The target is glucose 1-dehydrogenase from Pseudomonadota.

Target sequence: MADLFDLSGRHVLVTGASSGLGRHFAGTLARAGARLSLCARRADALAETVARIAEAGGQAHAVVMDVTDAASIERALDAAETRFGPVQVLVNNAGVTATKPALDLTEADWDGVLDTNLKGVWLVAQAAGQRMVRHGTGGSIVNIASILGLRVTGGLAPYAASKAGVVQLTKSLALEWARHRIRVNALAPGYIKTELNDAFFESEAGKALIKRVPQRRLGEAAELDGPLLLLASDAGAYMTGSVVAVDGGHLVSGL

Starting nanobody (VHH), numbered sequentially along the chain like the target: QVQLQESGGGLEQAGDSLRLSCAASGLTFSREYMGWFRQAPGKEREFVAYINGNGDITFYTNSVKGRFTISRDNAKNTVYLQMNSLKPEDTAVYYCARIPVFGRPVPRGQLEYWGQGTQVTVSS

Structure prediction before any mutation:
């Protein structure tokens, strides 16, 4: 059964790997046997994650990447290929938020979210996809969307718009790249407990949000492991263009 | 049972040439991407080159491009690495490996296989 999700011999690149879910995904993918290129804007922010993976017997290295900068992306892919050869799996996880009422958003607030969460996802996917085509290895691209790409809440308009864009981009690239044996899928988490959001979920607003989740709790990062490995590995070989919600039922909760 | 056996390593001087071989068994060799990795003393294993099943796609890490040539003989289930213009920096244990690829029916069993390695030492 473990063989179904095995990533041994696969080179996996993860964007936004320095904290939160990206750091968690790095650990999960390493335990599945992947060799990891872990990307963030600053290499020193990845040092602890790389060290923990090496301590556990895995293989990872830190790679500088700004997902909004095409030249930075090409340098990162060159460094990744030098270390582990062709990138075969991409986990597009880098993202930011801007929590603000829509009437108060500035153009800079909007651009900051869209440039990272949507354009950055496309730029990295395109660069990785072009290399997968040249290598002839096929590939798997897992875009980290959100259930906010499929439904909405207040104060997160540019975030929701960006994640909806990622959902459609996923389907569009899946359609076009199937002929190249490149699968493109999205993981759409609900509200997942991380070190980055503890204070919010202890607040009254956060507690009220949890009450709206049908399972009446936050998800744990480990509860994303199965869906991530399904999409990244040959276990998902017939899946492309899929959007997989992992949200405790939040997406389908009553109105 | 997949088995990979490297051979042909040795001691060479800078500028010399050497050819490594990797004999494979227990797999459908003509369908597999095969590759070479290397591990220098005190360093982690790094990618060198790969070749696809019919030999028409190859790729090399930048430090060996133009000096090393990967090839295969599917009748002998063997992959080769011709190493020309050797440098002291090429000193390493060289490993043959299967490179897993996507776009086939779901495989069964372990994806990653390595040989035992063959030592290449290049003196200045």
């Amino acid at each position: 059964m473990a063989d179904l999700f095995d990533l041994s011999g696969r080179h996996v690149l993860v964007t936004g790997a320095s904290s939160g879910l990206g750091r968690h995904f790095a650990g999960t993918l390493a335990r599945a046997g992947a060799r990891l290129s872990l990307c963030a804007r600053r290499a020193d922010a990845l040092a602890e994650t790389v060290a923990r993976i090496a301590e556990a017997g895995g293989q990872a290295h830190a790679v500088v990447m700004d997902v909004t900068d095409a030249a930075s992306i090409e340098r990162a892919l060159d460094a990744a290929e030098t270390r582990f050869g062709p990138v075969q799996v991409l986990v597009n996880n880098a993202g930011v938020t801007a929590t603000k009422p829509a009437l108060d958003l500035t153009e800079a607030d909007w651009d900051g979210v869209l440039d990272t969460n949507l354009k950055g996802v496309w730029l990295v996917a395109q660069a990785a996809g072009q290399r997968m085509v040249r290598h002839g290895t096929g590939g798997s691209i897992v875009n980290i969307a959100s259930i906010l790409g499929l439904r909405v809440t207040g104060g997160l308009a540019p975030y929701a718009a960006s994640k909806a864009g990622v959902v459609q981009l996923t389907k569009s690239l899946a359609l076009e790249w199937a002929r190249h044996r490149i699968r493109v899928n999205a993981l759409a988490p609900g509200y997942i407990k991380t070190e980055l959001n503890d204070a919010f979920f202890e607040s009254e607003a956060g507690k009220a949000l949890i009450k709206r989740v049908p399972q009446r709790r936050l998800g744990e990062a480990a509860e994303l492991d199965g869906p991530l490995l399904l999409l990244a590995s040959d276990a998902g070989a017939y899946m492309t263009g899929s959007v997989v919600a992992v949200d405790g039922g939040h997406l389908v909760s009553g109105l | 049972q997949v088995q990979l056996q490297e051979s042909g390593g040795g001691l060479e001087q800078a500028g010399d040439s050497l050819r490594l071989s990797c004999a494979a068994s227990g797999l459908t060799f003509s369908r597999e991407y095969m590759g070479w990795f290397r591990q220098a003393p005190g360093k982690e294993r790094e990618f060198v080159a790969y070749i696809n099943g019919n030999g028409d796609i190859t790729f090399y890490t930048n430090s060996v491009k133009g000096r090393f040539t990967i090839s295969r003989d599917n009748a002998k289930n063997t992959v080769y690495l011709q190493m020309n213009s050797l440098k002291p920096e090429d000193t390493a244990v060289y490993y043959c490996a299967r490179i897993p690829v996507f776009g086939r029916p779901v495989p069964r069993g372990q994806l990653e296989y390595w040989g035992q390695g063959t030592q290449v030492t290049v003196s200045s």

All structures and binding effects here come from computer modelling, and none has been measured.

The first round is Y33K, in the nanobody's CDR1, and the result is a much poorer predicted binder. Y33 lies against the target's loop residues G136 and T137 and hydrogen bonds to the G136 backbone. Lysine keeps only the T137 contact. Nearby, the binder's Y50 loses its hydrogen bond to target H135, and its F102 loses a backbone bond to T137. A flexible, charged chain is probably a weak substitute for a flat ring against this loop. The starting design remains the parent.

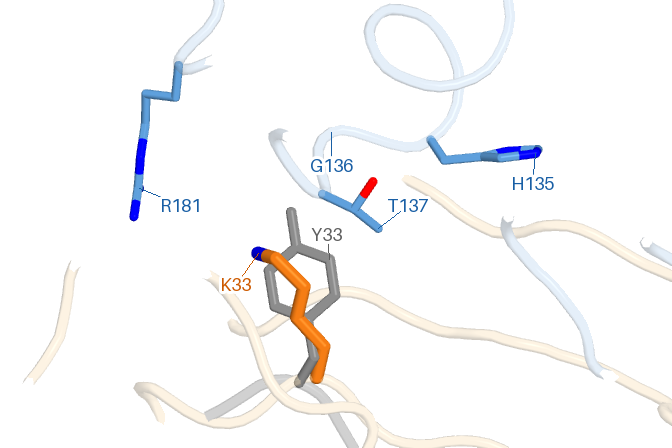
Y33K beside target H135, G136, T137 and R181, with the old side chain in gray, the new one in orange and the target's residues in blue. The close-ups each come from a single predicted structure, whose polar contacts are dashed; the text counts only contacts that most of the models share.

Next, F102L and L111Y go into CDR3 together, and the pair is computed to be unfavorable. F102 reaches widely over the target, touching R10, Q88, V89, G138 to S140 and D234, while its backbone bonds to T137 and R181. Leucine holds on to R10, G139 and S140 but loses both backbone bonds. L111 only grazes target D6, S8 and R10, and tyrosine finds no stable contact there. Either replacement could be responsible, and neither is kept.

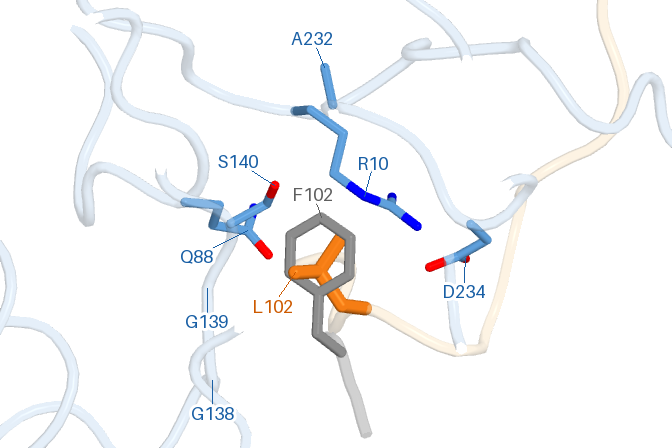
F102L with target R10, Q88, G138 to S140, A232 and D234.

Combining Y50Q in CDR2 with E112S in CDR3 leaves predicted binding about the same. Glutamine keeps Y50's contact with target P86 but gives up the packing and hydrogen bond with H135. Serine still touches target S8, without E112's hydrogen bond to the G9 backbone or its salt bridge to R35. The binder's I57 and F59 pick up H135 and P86 respectively, which may offset these losses. The parent stays as it is.

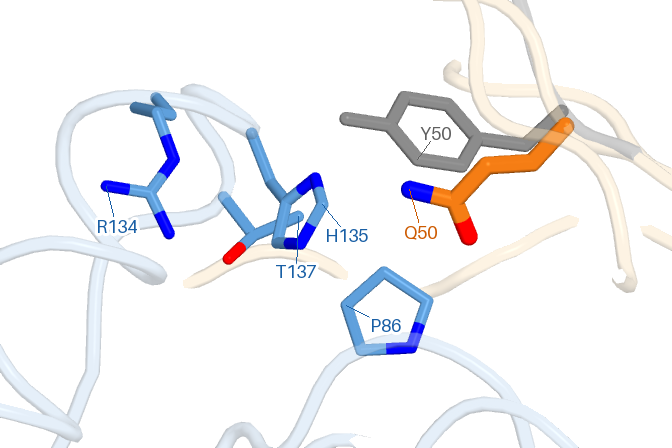
Y50Q near target P86, R134, H135 and T137.

With V106S and L111Y, both in CDR3, the nanobody is a much poorer predicted binder. Position 106 has no lasting contact with the target as either valine or serine, and Y111 now rests against target D6. Those contacts don't explain the drop. A change in how CDR3 holds its shape is possible, but the two replacements cannot be separated, and both are dropped.

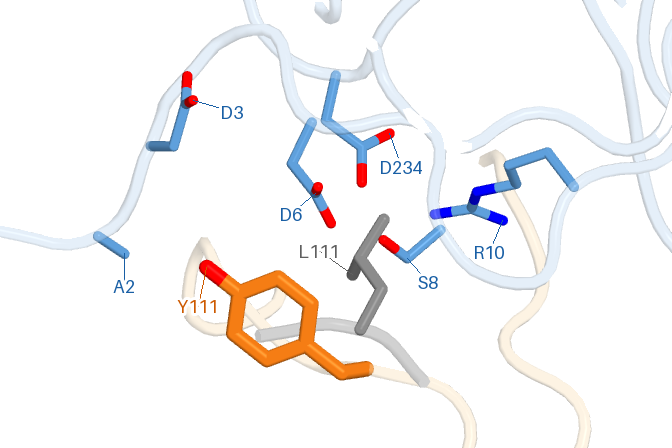
L111Y with target D3, D6, S8, R10 and D234.

V101W, also in CDR3, is computed to be unfavorable. Valine touches target T137, and tryptophan extends that contact to R181. However, the neighboring binder residue F102 loses its backbone hydrogen bond to R181. The big indole may gain its extra surface by disturbing how the loop sits, so valine stays.

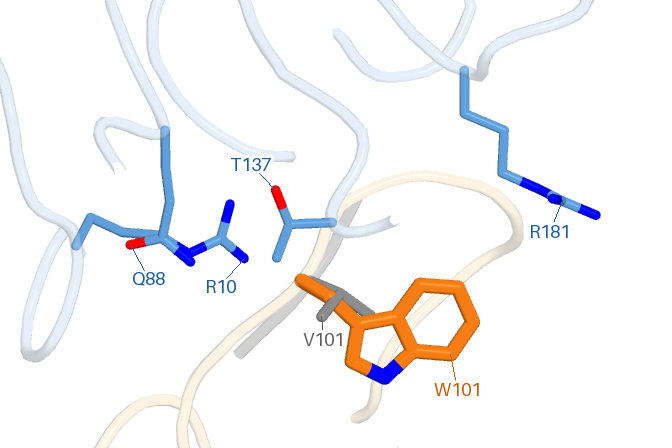
V101W among target R10, Q88, T137 and R181.

The following round tries L111V alone in CDR3, which gives a much poorer predicted binder. Leucine's light touch on target D6, S8 and R10 shrinks to a brush with S8, and the nanobody shifts on the target. So little contact is lost that the explanation may be structural: valine branches right next to the backbone and could alter the base of CDR3. Leucine is retained.

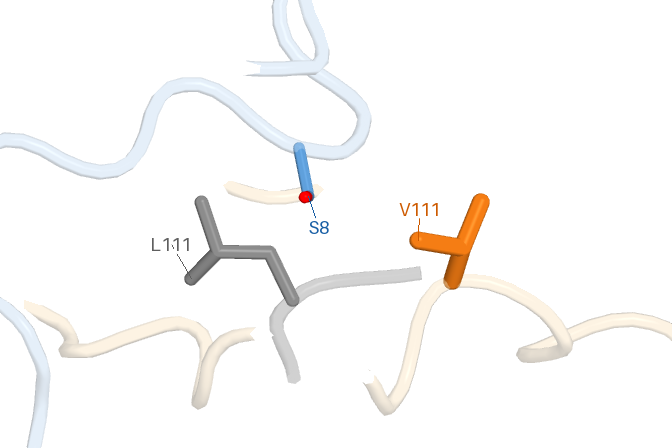
L111V near target S8, with the old binder laid onto the new pose.

Adding a methyl group to CDR3 with G103A is computed to be unfavorable. Glycine hardly reaches target R181, whereas the alanine variant makes a backbone hydrogen bond to it, so the contacts don't account for the result. Glycine can adopt backbone angles that are costly for other residues, and this loop may need that freedom. The parent is unchanged.

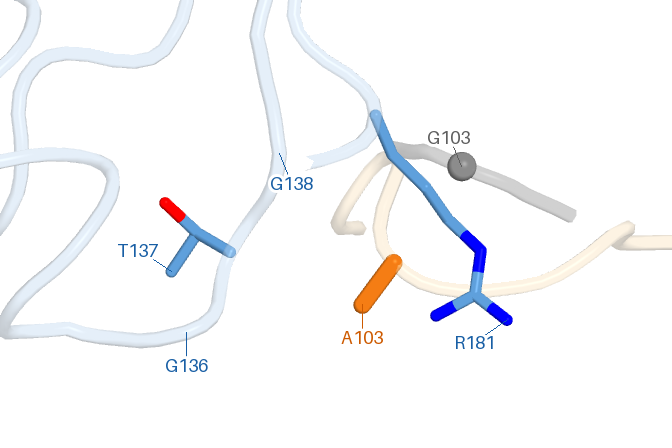
G103A beside target G136 to G138 and R181, with the old binder laid onto the new pose.

Back in CDR1, Y33M makes a poorer predicted binder. Like lysine, methionine touches target T137 but loses the packing and hydrogen bond at G136. The penalty is smaller with this neutral chain, which suggests that lysine's charge adds to the cost. Both results point to the value of tyrosine's ring and hydroxyl, and Y33 stays.

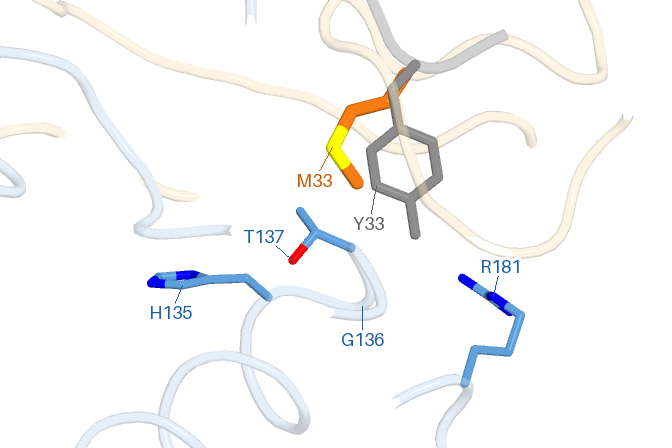
Y33M with target H135, G136, T137 and R181.

V101P and F102Y change adjacent CDR3 positions, and together they are computed to be unfavorable. Proline only skims target R10, T137 and R181, where valine sits firmly on T137. Tyrosine preserves much of phenylalanine's packing and its backbone bonds, and adds a hydrogen bond to the target's A232 backbone, though it loses Q88 and D234. Proline might constrain the loop, or the hydroxyl might fit awkwardly. This round can't tell which, and the pair is discarded.

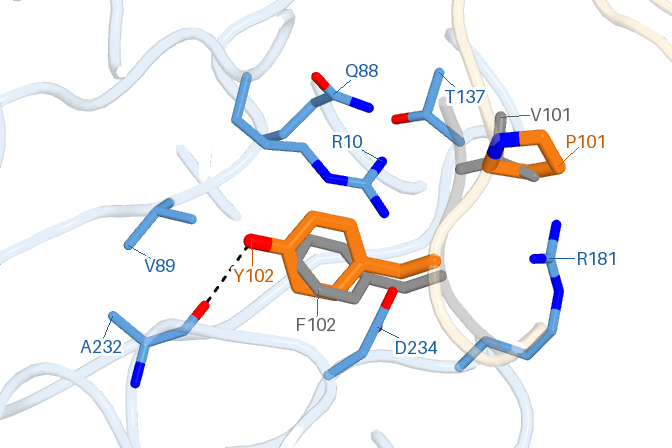
V101P and F102Y with target R10, Q88, V89, T137, R181, A232 and D234.

In CDR2, F59I is computed to be roughly neutral. F59 lies against the target's helical residues E81 and H135, and isoleucine reaches both, plus P86. Elsewhere, binder R45 gains a backbone hydrogen bond to target Q59, while binder F47 and Y50 lose their bonds to R83 and H135. An aliphatic side chain seems able to cover this patch, but it brings no advantage and is not carried forward.

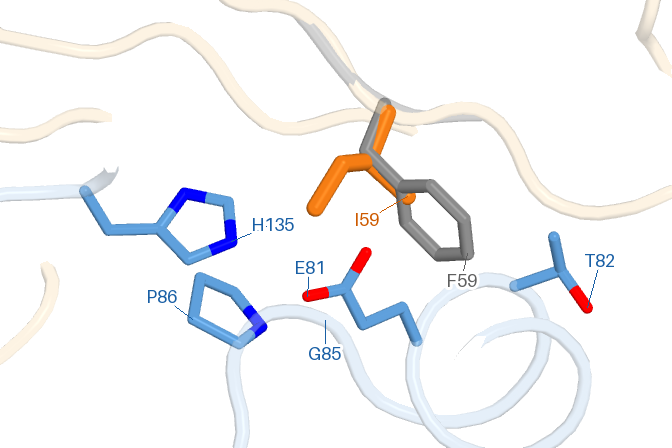
F59I near target E81, T82, G85, P86 and H135, with the old binder laid onto the new pose.

F102D puts an acid into CDR3, and this variant is a much poorer predicted binder. Aspartate forms salt bridges with target R10 and R183 and keeps the backbone bonds to T137 and R181. But of the ring's broad packing only G139 is left, and the carboxylate sits close to the target's negatively charged D234. Lost coverage, repulsion and the cost of stripping water from a charge probably outweigh the salt bridges. The replacement is rejected.

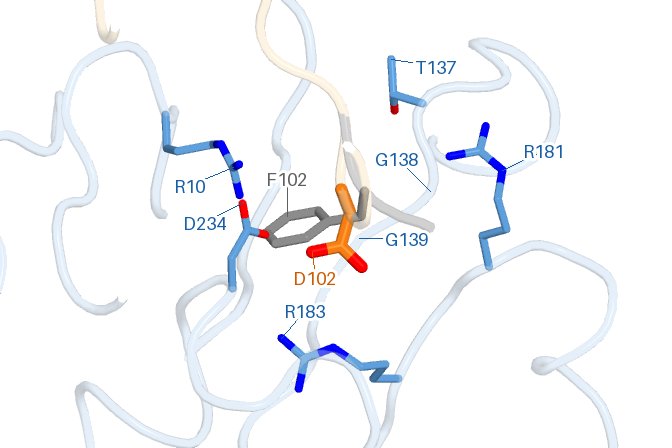
F102D with target R10, T137 to G139, R181, R183 and D234.

Enlarging the CDR2 ring with F59W is computed to be unfavorable. Tryptophan touches the same target residues as phenylalanine, E81 and H135, while binder Y33 loses its packing on G136. The extra bulk finds no new partner and may nudge the neighboring contacts, although the evidence for that is thin. The parent keeps F59.

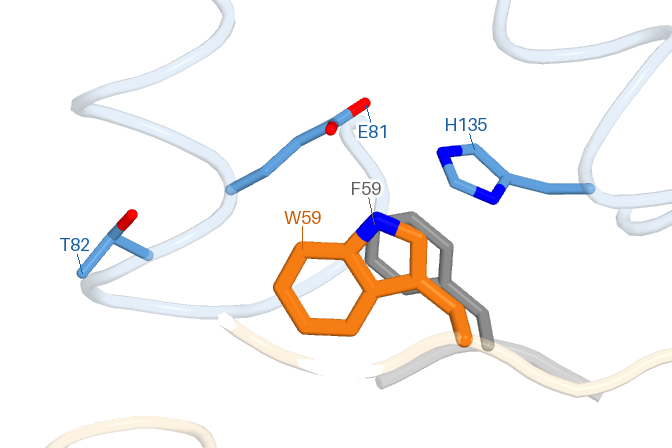
F59W against target E81, T82 and H135.

Predicted binding is essentially unchanged by the CDR3 pair V101H and F102Q. Histidine takes over valine's contact with target T137. Glutamine covers less than phenylalanine, touching G138, G139 and R181, but preserves both backbone bonds. Binder Y33 gains a hydrogen bond to R181 as Y50 loses its own to H135. At least alongside H101, position 102 apparently manages without an aromatic ring. The starting design is still the parent.

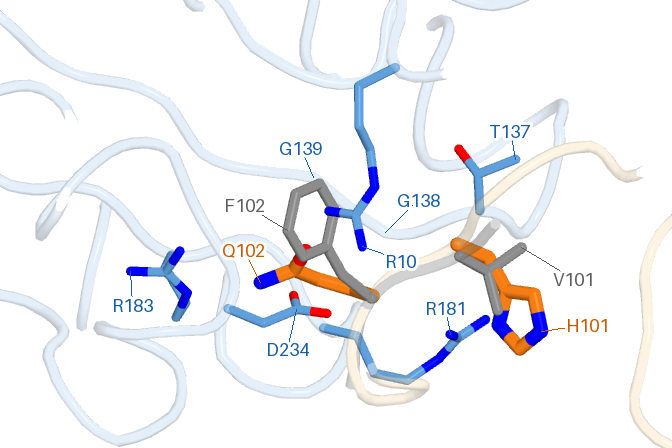
V101H and F102Q with target R10, T137 to G139, R181, R183 and D234.

F102M, on its own in CDR3, yields a better predicted binder. Methionine keeps the packing on target R10, Q88, G138 and G139 and the backbone bond to T137, but gives up V89, S140, D234 and the bond to R181. Next door, binder G103 gains a backbone hydrogen bond to D234, and framework residues F37 and F47 gain contacts with target F84 and T82. Each of these gains also turns up in poorer variants, so they are not a sufficient explanation. A flexible, unbranched, nonpolar chain may simply settle here more easily than a rigid ring. This design becomes the parent.

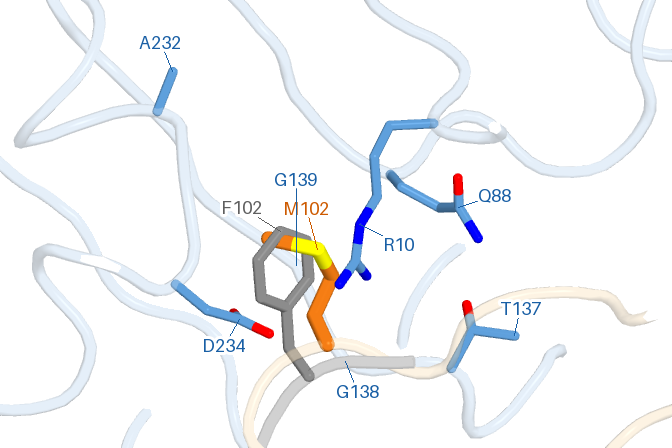
F102M with target R10, Q88, T137 to G139, A232 and D234.

On the M102 parent, F59Y in CDR2 and G109S in CDR3 are together computed to be favorable. Tyrosine keeps the ring against target E81 and H135 and adds a hydrogen bond to E81. Position 109 makes no consistent contact before or after, but its neighbor R108 now forms a salt bridge with target D6, and binder I99 reaches P86. Framework contacts from F47 to target F84 and from W114 to target R35 disappear. The hydroxyl is a plausible contributor, as is a serine that steadies the loop, but neither is tested alone. Both go into the new parent.

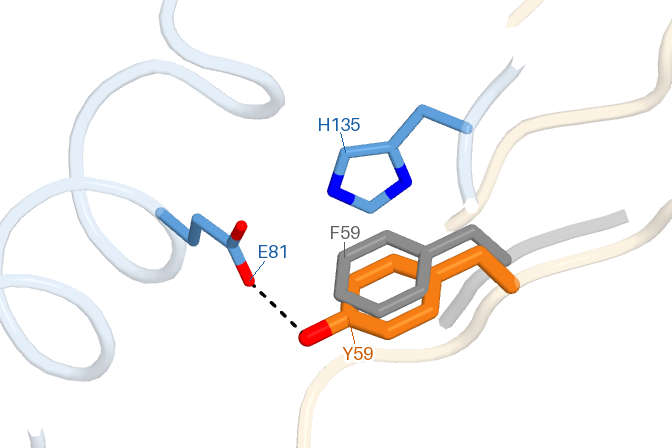
F59Y beside target E81 and H135.

Y50S, in CDR2 of that parent, gives a poorer predicted binder. Tyrosine lies against target P86 and H135 and hydrogen bonds to H135, while serine scarcely reaches P86. Binder Y33 also loses a hydrogen bond that it makes to the H135 backbone in this parent. Glutamine, tolerated earlier alongside E112S, is long enough to pack on P86, so reach may matter more here than aromaticity. Y50 is kept.

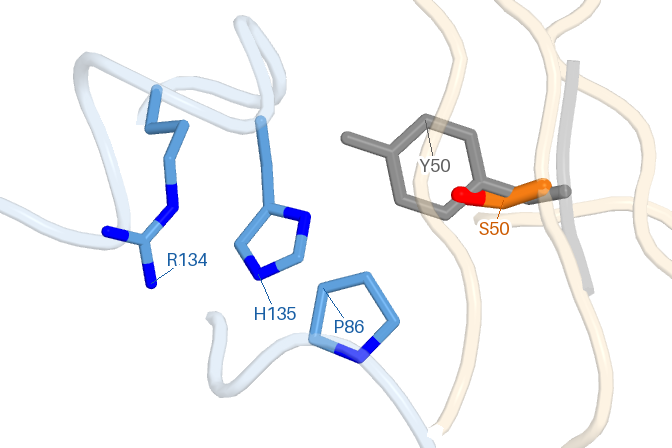
Y50S near target P86, R134 and H135.

The best design overall carries F59Y, F102M and G109S. It is a much better predicted binder than the start, and its interface is modelled with confidence.

Final sequence: QVQLQESGGGLEQAGDSLRLSCAASGLTFSREYMGWFRQAPGKEREFVAYINGNGDITYYTNSVKGRFTISRDNAKNTVYLQMNSLKPEDTAVYYCARIPVMGRPVPRSQLEYWGQGTQVTVSS

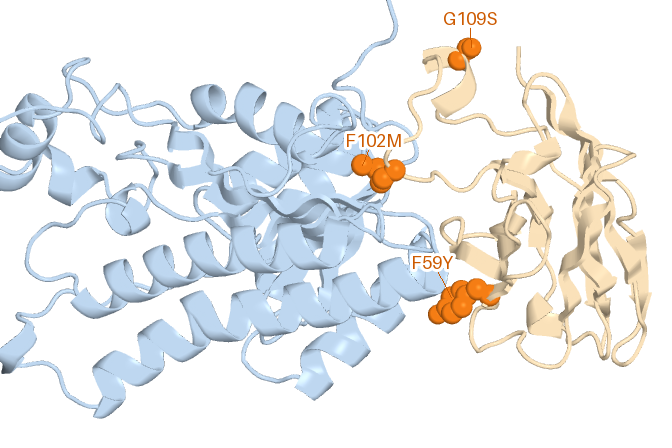
The whole final complex, with the target in pale blue, the binder in pale orange and the side chains that differ from the start as orange spheres.

For this target, the predictions favor a CDR3 that lies along the T137 to G139 loop and reaches R10 and Q88. Binder position 102 does best with methionine, flexible and nonpolar, and worst with aspartate, despite the nearby arginines. Around it, they favor keeping glycine at 103, avoiding tryptophan at 101, and leaving leucine at 111, where it rests on target D6 and S8.

Around target E81, P86, H135 and G136, the preferred side chains combine packing with hydrogen bonding: tyrosines at binder positions 33, 50 and 59, the last supported only together with S109. The replacements to avoid there are lysine or methionine at 33, a residue as short as serine at 50, and one as bulky as tryptophan at 59.

The modelled interface also rests on framework residues F37, E44, R45 and F47 against target T82 to G85, and on R108 pairing with target D3 and D6, though none of these is varied. Throughout, an extra hydrogen bond or salt bridge is no guarantee of better predicted binding, and CDR3 positions that hardly touch the target can still matter.